A minibinder against a DjlA N-terminal domain-containing protein

The binder covers a largely helical surface of the target, a co-chaperone DjlA N-terminal domain-containing protein from Ignavibacteriota. Leucines, isoleucines and phenylalanines fill much of this surface, with charged residues around them and a loop along one side. All structures and binding effects here are computed, and none comes from an experiment.

Target sequence: MKHLKQIFKSSADALQNKKSEVNDEKKLQIATCALLIEMAKADSEFTDDERKKIIGVMKKTFNPEKEYIYELIELSEESVKKSISIYEFSTTINENFSKDEKFELLKNLWRLIYTDETLNMHEDHLIKRIGNTLNMEHRDVMAAKLMVKEENKKDK

Starting binder, 68 residues with two helices: QKEIEEILERMSVAQSDFQEAMEILQRRKRRNGGKALRRIKKVKKIFLKVLSKYLLKYAKAEIKEKNQ

This is the structural model for those sequences.
């Protein structure tokens, strides 16, 4: 039974899968480039220097043809204006990230806080709120804080 | 208010792009296992960096609004 179904799949499904794979590769490269653009915008304005860096990352990751890179960037700069709440955002995170990966995010947030001298005692409350939004328990938020504190002591 | 809305808009754009990339890569993982795993890790890493930056901006903006 299984063997016959696999045979019937091979001719027509293989052709359809090839078309789907080519379209999917283009969509994947556009989405990845758009994520890199959003990362650059989070730091500052999207400059020509940051555009050059993104081109380099895309070449290393996907090795696209030269003229295609310019098309990717143009398509990836398209803006989608949609208002979301922070809670709608958490659904995507919880569907795609394990508890361990969310724990790494919490540690990264604590690292950013410890290097930003403009922040103060309100950071604990903020990270706890973010942790709750990510469906992480208070003990995990505090464990991430303690691990980062220990990392900072070892560097001294 | 306006700063928070702008931050949420950027987060929404990043979320949409991440979701599309992951849908494609998860389909590839089911068909081709090993090749997709490296790209899944890379896309997740990029998105986690975007998250870190915007979540911190969001948190700072909320404090600023409450203090006003």
């Amino acid at each position: 039974m299984k063997h016959l179904k696999q045979i019937f799949k091979s001719s027509a499904d293989a052709l359809q899968n090839k078309k789907s794979e080519v379209n999917d590769e283009k969509k994947l490269q556009i989405a990845t480039c758009a994520l890199l653009i959003e990362m650059a915008k989070a730091d500052s304005e999207f400059t020509d220097d940051e555009r050059k860096k993104i081109i380099g990352v895309m070449k290393k990751t996907f090795n696209p043809e030269k003229e295609y890179i310019y098309e990717l960037i143009e398509l990836s700069e398209e803006s989608v204006k949609k208002s979301i709440s922070i809670y709608e955002f958490s659904t995507t995170i919880n569907e795609n990230f394990s508890k361990d990966e969310k724990f790494e995010l919490l540690k990264n947030l604590w690292r950013l806080i410890y290097t930003d001298e403009t922040l103060n005692m309100h950071e604990d409350h903020l990270i706890k709120r973010i942790g709750n939004t990510l469906n992480m328990e208070h003990r995990d938020v505090m464990a991430a804080k303690l691990m980062v504190k220990e990392e900072n002591k070892k560097d001294k | 208010q306006k700063e928070i809305e702008e931050i949420l808009e950027r987060m929404s754009v990043a979320q949409s792009d991440f979701q599309e990339a992951m849908e494609i890569l998860q389909r590839r993982k089911r068909r081709n296992g090993g090749k997709a795993l490296r790209r899944i890790k890379k896309v997740k890493k990029i998105f986690l960096k975007v998250l870190s930056k915007y979540l911190l901006k969001y948190a700072k903006a909320e404090i600023k609004e409450k203090n006003q």

Each round makes one or two swaps in the incumbent, the best binder so far, and is compared with it. The starting design is the first incumbent.

Round 1. Serine 52 to alanine and alanine 59 to glycine, both in helix 2, give a design that is far less likely to bind, by the model. Ser52 only grazes the target near Leu105 and Leu112, while Ala59 rests on target Leu126. The variant has no reliable placement. Glycine removes a packing methyl group and tends to loosen helices, which may matter, but the two effects cannot be separated.

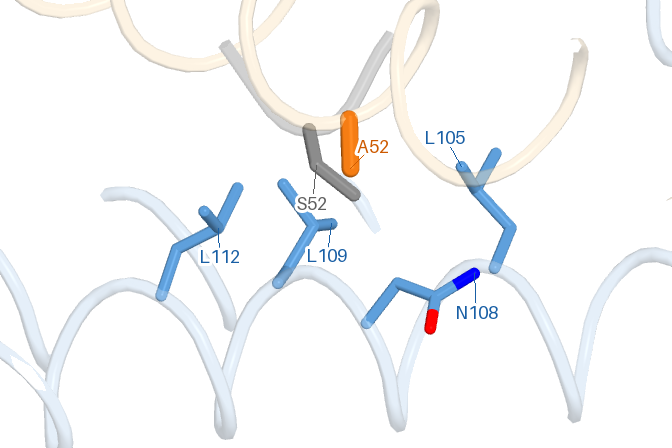
Serine 52 to alanine beside target Leu105, Asn108, Leu109 and Leu112, with the old side chain gray, the new one orange and target residues blue. Each close-up shows one of several predicted models, with close polar atoms joined by dashes; only those that persist from model to model count as bonds in the text.

Round 2. With serine 12 to glycine in helix 1, the modelled interface deteriorates sharply. Ser12 lies against Ile84 in the target's loop, and with glycine the model cannot settle on how the binder sits. That small contact hardly explains so large a drop.

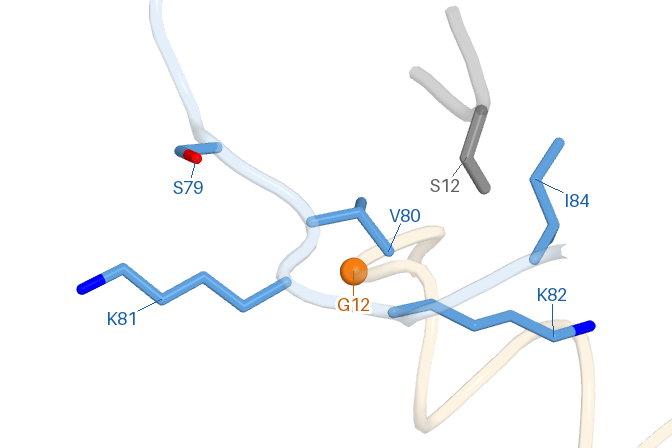
Serine 12 to glycine, laid onto the earlier design's pose, near target Lys81, Lys82 and Ile84.

Round 3. Valine 13 to tryptophan, in helix 1, is expected to make a weaker binder. Valine packs against target Glu38, whereas tryptophan lies against Lys81 in the loop. The large ring may not fit where valine sits, and its new contact seems a poor substitute.

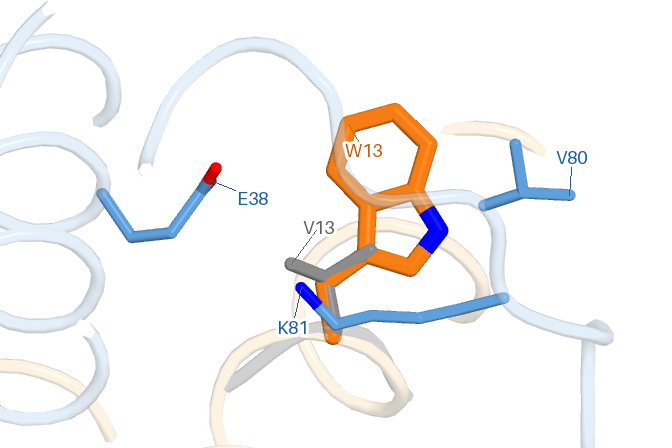
Valine 13 to tryptophan with target Glu38, Val80 and Lys81.

Round 4. Helix 2 takes arginine 39 to isoleucine and leucine 51 to glutamate, and the result is expected to be a much weaker binder. Arg39 pairs with target Glu25 and touches Phe62, and Leu51 sits among target Phe89, Ile93 and Leu105. No dependable complex emerges. Burying a carboxylate in that oily patch is a plausible cause, though it is not tested alone.

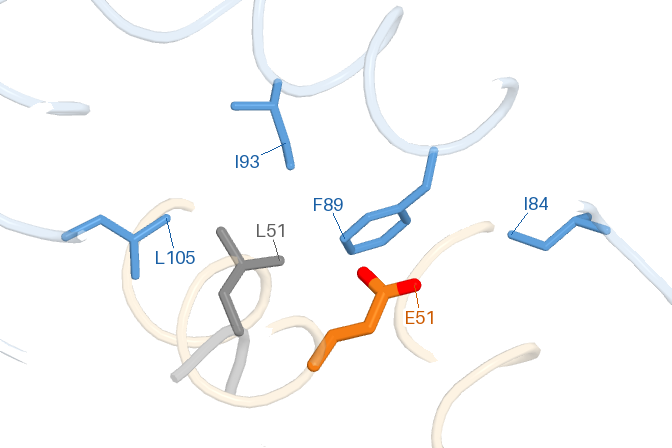
Leucine 51 to glutamate, laid onto the earlier design's pose, among target Phe89, Ile93 and Leu105.

Round 5. Leucine 48 to isoleucine, in helix 2, leaves the modelled interface about as good as before. Both side chains pack against target Phe97 and Leu105, so this spot seems to accept either hydrophobic shape. The incumbent keeps leucine.

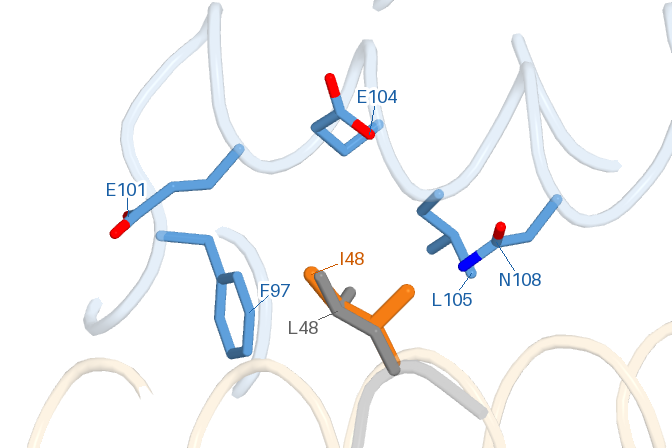
Leucine 48 to isoleucine near target Phe97, Glu101 and Leu105.

Round 6. Leucine 55 to glutamine, in helix 2, makes the design much less likely to bind, by the model. Leucine packs against target Ile130, and the glutamine variant finds no convincing position. A polar amide probably cannot make up for shedding its water in such hydrophobic surroundings.

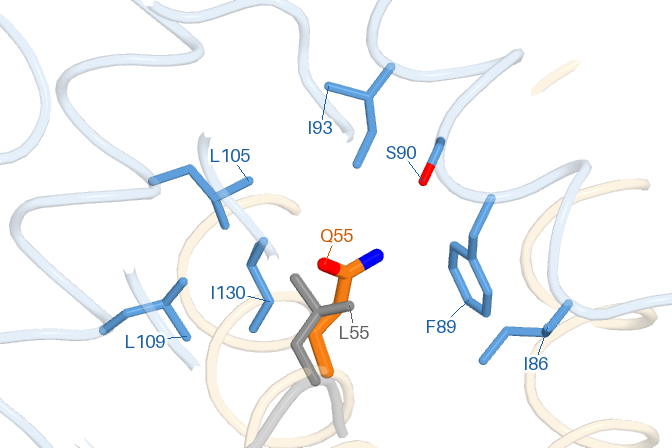
Leucine 55 to glutamine among target Ile86, Phe89, Leu105, Leu109 and Ile130.

Round 7. After arginine 27 to histidine in helix 1 and lysine 44 to leucine in helix 2, the modelled interface deteriorates severely. Arg27 forms a salt bridge with target Asp24. Lys44 forms one with target Glu101, hydrogen-bonds to the backbone of Asn96 and lies along Phe97. The variant's placement is uncertain. Neither replacement offers a dependable positive charge, and either loss could be responsible.

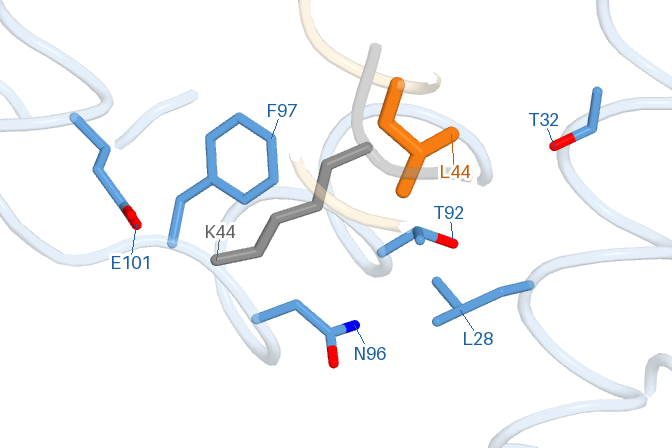
Lysine 44 to leucine beside target Asn96, Phe97 and Glu101.

Round 8. Arginine 39 to leucine, in helix 2, is expected to give a stronger binder. The salt bridge to target Glu25 goes, but the packing on Phe62 stays. Nearby, binder Lys42 gains contact with target Thr61, while binder Gln19 stops packing on Thr92. A compact hydrophobic group may suit the phenyl ring well enough to outweigh the lost ion pair. This design becomes the incumbent.

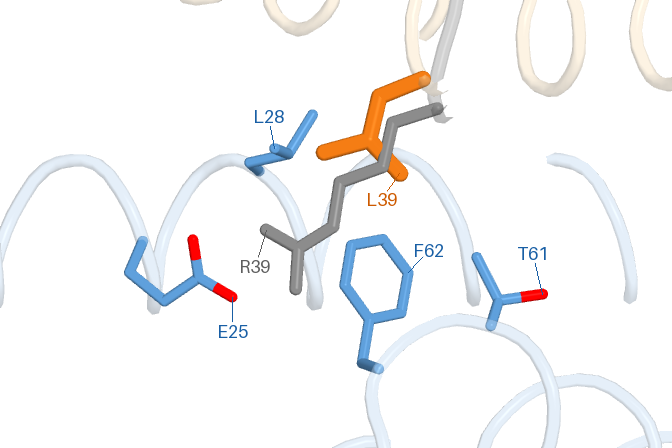
Arginine 39 to leucine near target Glu25, Leu28, Thr61 and Phe62.

Round 9. The modelled interface deteriorates with alanine 14 to tryptophan, in helix 1. Tryptophan touches target Glu38 as alanine does, but binder Val13 loses that residue, and binder Met11 and Gln15 lose target Phe89. Gains elsewhere, including binder Phe47 on target Ile93, do not compensate. The extra bulk probably nudges helix 1 out of place.

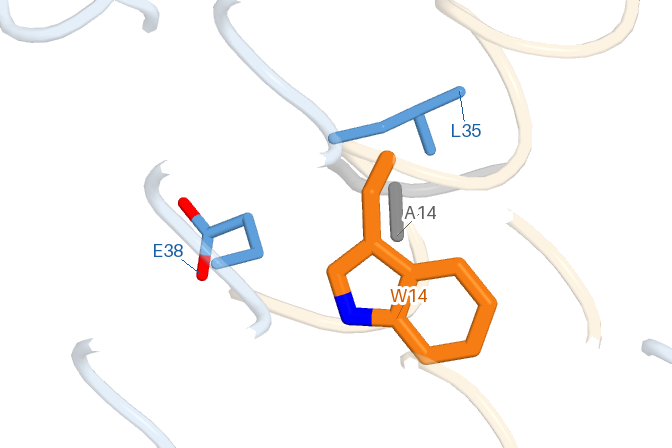
Alanine 14 to tryptophan beside target Leu35 and Glu38.

Round 10. Lysine 53 to glutamate, in helix 2, leaves the design less likely to bind, by the model. Lysine packs on target Met39 and Ala42 and forms a salt bridge with Asp43. Glutamate keeps Ala42 and reaches Leu112, but loses Met39 and brings a negative charge close to Asp43. Turning attraction into repulsion is the likely cost.

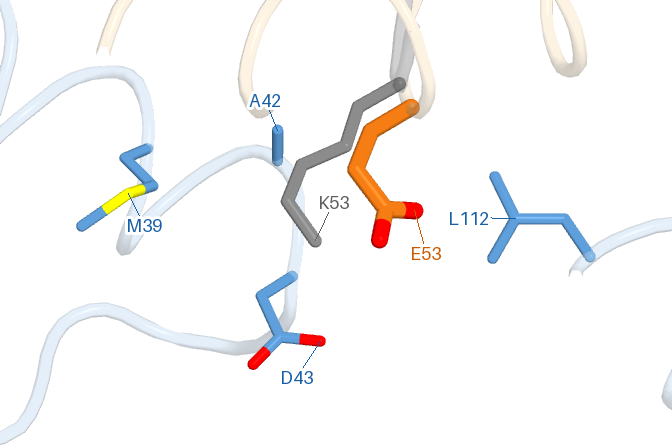
Lysine 53 to glutamate with target Met39, Ala42, Asp43 and Leu112.

Round 11. Methionine 11 to tyrosine, in helix 1, is expected to produce a far weaker binder. Methionine packs on target Ile86 and Phe89. Tyrosine trades Ile86 for Ile84 and adds a hydrogen bond to the backbone of Phe89, while binder Val13, Lys42 and Lys44 each lose some packing. The rigid ring may displace the binder where a flexible chain can adapt.

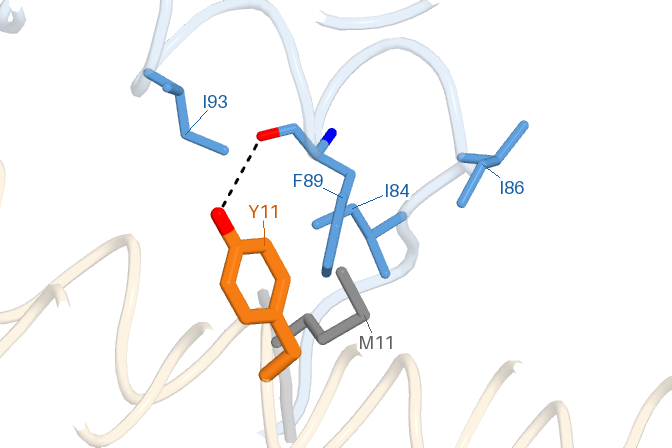
Methionine 11 to tyrosine among target Ile84, Ile86, Phe89 and Ile93.

Round 12. When helix 1 carries serine 12 to valine and arginine 28 to histidine, the modelled interface deteriorates greatly. Valine retains serine's packing on target Lys82 and Ile84 but cannot make its hydrogen bond to the Lys82 backbone. Histidine gives up arginine's salt bridge with target Glu25, touching Glu21 and hydrogen-bonding to Asp24 instead. Crowding at the loop or the lost charge pair could be at fault.

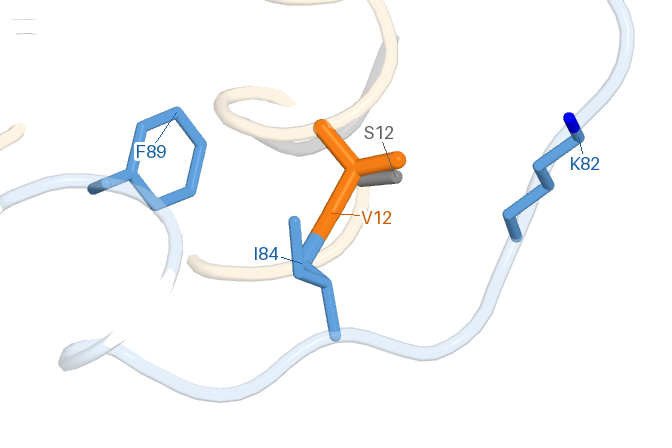
Serine 12 to valine beside target Lys82, Ile84 and Phe89.

Round 13. Serine 12 to glycine and arginine 31 to serine, both in helix 1, make the design more likely to bind, by the model. Glycine loses the hydrogen bond to target Lys82 and only brushes the loop. Ser31 drops arginine's salt bridge with target Glu21 and makes no lasting contact. These losses do not explain the gain, and the contrast with round 2 suggests that the effect of Gly12 depends on the rest of the binder. Both swaps join Leu39 in the incumbent.

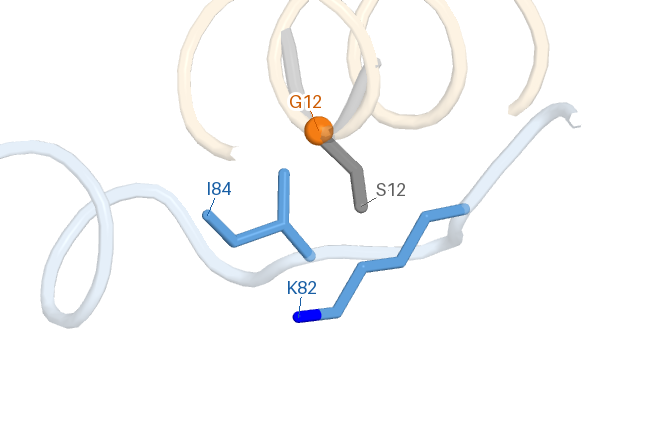
Serine 12 to glycine next to target Lys82 and Ile84.

Round 14. Lysine 44 to methionine with isoleucine 63 to histidine, both in helix 2, is expected to yield a much weaker binder. Ile63 scarcely reaches target Asn120 and His122, whereas Lys44 engages target Asn96, Phe97 and Glu101. The model cannot place the variant with confidence. Methionine can neither donate lysine's hydrogen bond nor form its salt bridge, which makes it the likelier cause, although a second swap clouds the result as in round 7.

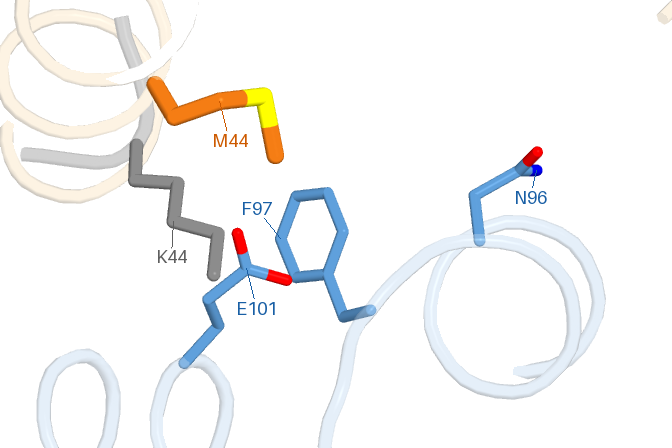
Lysine 44 to methionine beside target Asn96, Phe97 and Glu101.

Round 15. Isoleucine 24 to threonine in helix 1 and leucine 48 to lysine in helix 2 give a design that is less likely to bind, by the model. Isoleucine spans target Asp24, Lys27 and Leu28, but threonine reaches only Asp24. Lys48 still touches target Phe97, now bringing a charge near the ring. Both swaps reduce hydrophobic character, and either may contribute.

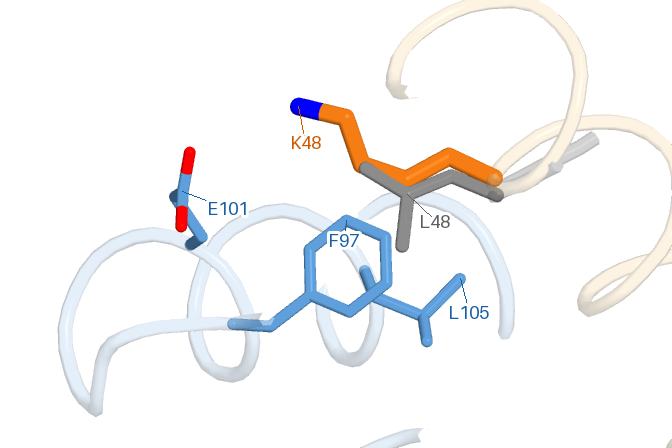
Leucine 48 to lysine near target Phe97, Glu101 and Leu105.

Round 16. Serine 31 to arginine, in helix 1, is expected to bind about as well as the incumbent. The salt bridge with target Glu21 returns and binder Gln19 hydrogen-bonds to target Thr92, with no evident benefit. This suggests that the gain in round 13 owes more to Gly12, and the variant differs from that of round 2 only by Leu39. Ser31 stays.

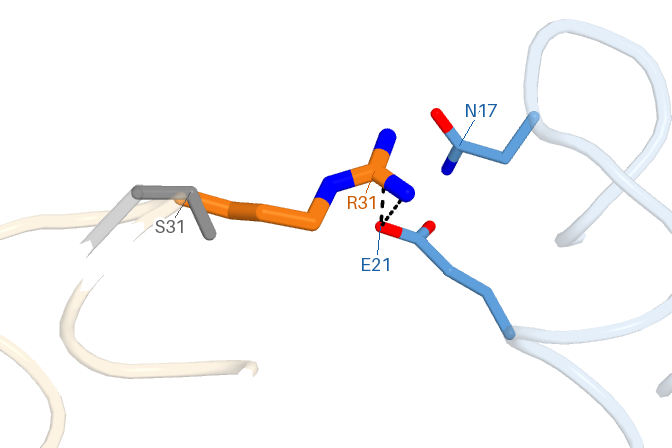
Serine 31 to arginine near target Asn17 and Glu21.

Round 17. With lysine 42 to leucine and leucine 51 to tyrosine in helix 2, the modelled interface holds roughly steady. Leu42 packs on target Thr61 as lysine does. Tyrosine keeps target Phe89, Ile93 and Leu105, reaches Leu134 and hydrogen-bonds to Ser90. The patch evidently has room for a ring, but the added contacts bring the pair no net gain, and neither swap is kept.

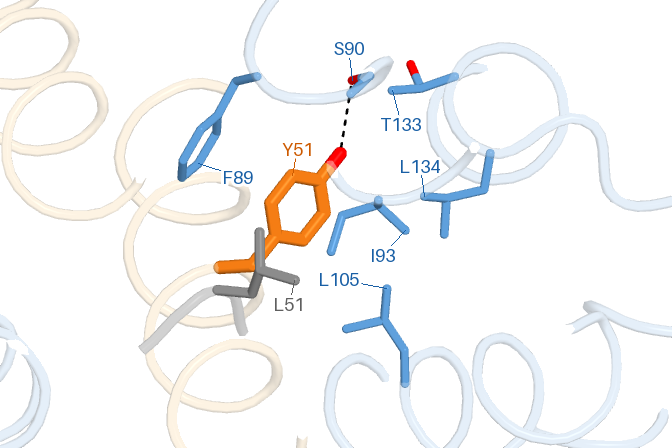
Leucine 51 to tyrosine among target Phe89, Ser90, Ile93, Leu105 and Leu134.

Round 18. The modelled interface improves with leucine 51 to alanine, in helix 2. Alanine keeps target Phe89 and gives up Ile93 and Leu105, while binder Leu48 regains contact with Leu105. A small, helix-friendly residue may let its neighbors settle better, even though the site can hold larger ones. Ala51 enters the incumbent.

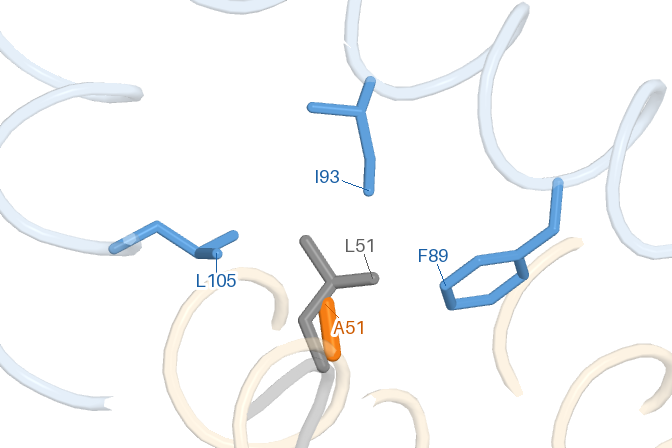
Leucine 51 to alanine beside target Phe89, Ile93 and Leu105.

Round 19. Leucine 39 to arginine and phenylalanine 47 to isoleucine, both in helix 2, are together expected to make a weaker binder. Arg39 recovers its salt bridge with target Glu25. Ile47 keeps target Phe97 but exchanges Phe89 and Thr92 for Leu35, which binder Phe18 and Ile46 no longer touch. Binder Lys44 also loses its hydrogen bond to target Asn96. Losing the ring may hurt, but round 8 suggests that arginine could account for the decline by itself.

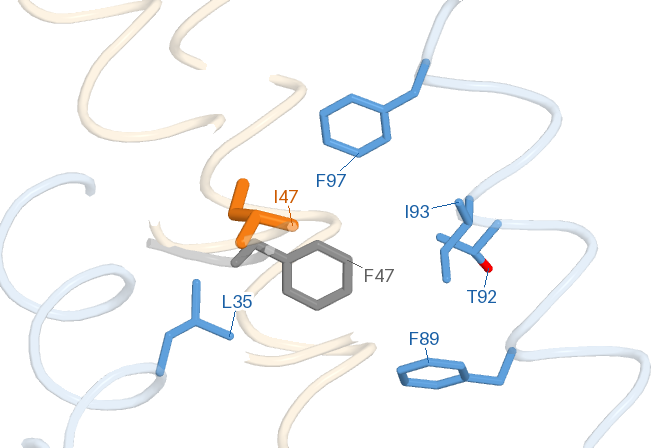
Phenylalanine 47 to isoleucine among target Leu35, Phe89, Thr92, Ile93 and Phe97.

The best design overall comes from round 18 and carries serine 12 to glycine, arginine 31 to serine, arginine 39 to leucine and leucine 51 to alanine. Its interface is modelled with confidence, and it is expected to be a far stronger binder than the starting design.

Final sequence: QKEIEEILERMGVAQSDFQEAMEILQRRKRSNGGKALRLIKKVKKIFLKVASKYLLKYAKAEIKEKNQ

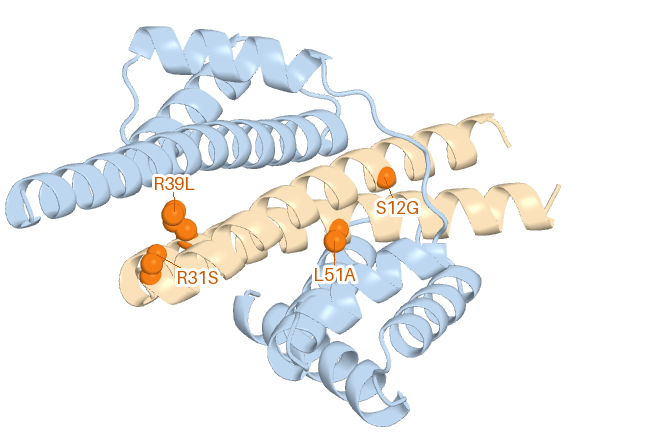
The whole final complex, with the target pale blue, the binder pale orange and the side chains that differ from the start as orange spheres.

Against this target, the predictions favor a hydrophobic center with matched charges around it. Binder Met11, Phe18, Phe47, Leu48 and Leu55 cover the surface formed by target Leu35, Phe89, Phe97, Leu105 and Ile130. Single swaps support flexible methionine at binder position 11, leucine or isoleucine at 48 and a nonpolar residue at 55. They also favor alanine over leucine at 51, and leucine over arginine at 39, facing target Phe62. Glycine at 12 appears helpful only with Leu39 present.

Around the edge, the predictions favor a positive charge at binder position 53, opposite target Asp43. Binder Lys44, Arg27 and Arg28, which pair with target Glu101, Asp24 and Glu25, also look worth keeping, though that evidence comes only from double swaps. The salt bridge from binder position 31 appears dispensable. The changes to avoid are bulky rings at binder positions 11, 13 and 14, an acid at 53, a polar amide at 55 and probably a buried charge at 51. Extra contacts alone are no guide, since a smaller side chain that touches less can give the better modelled interface.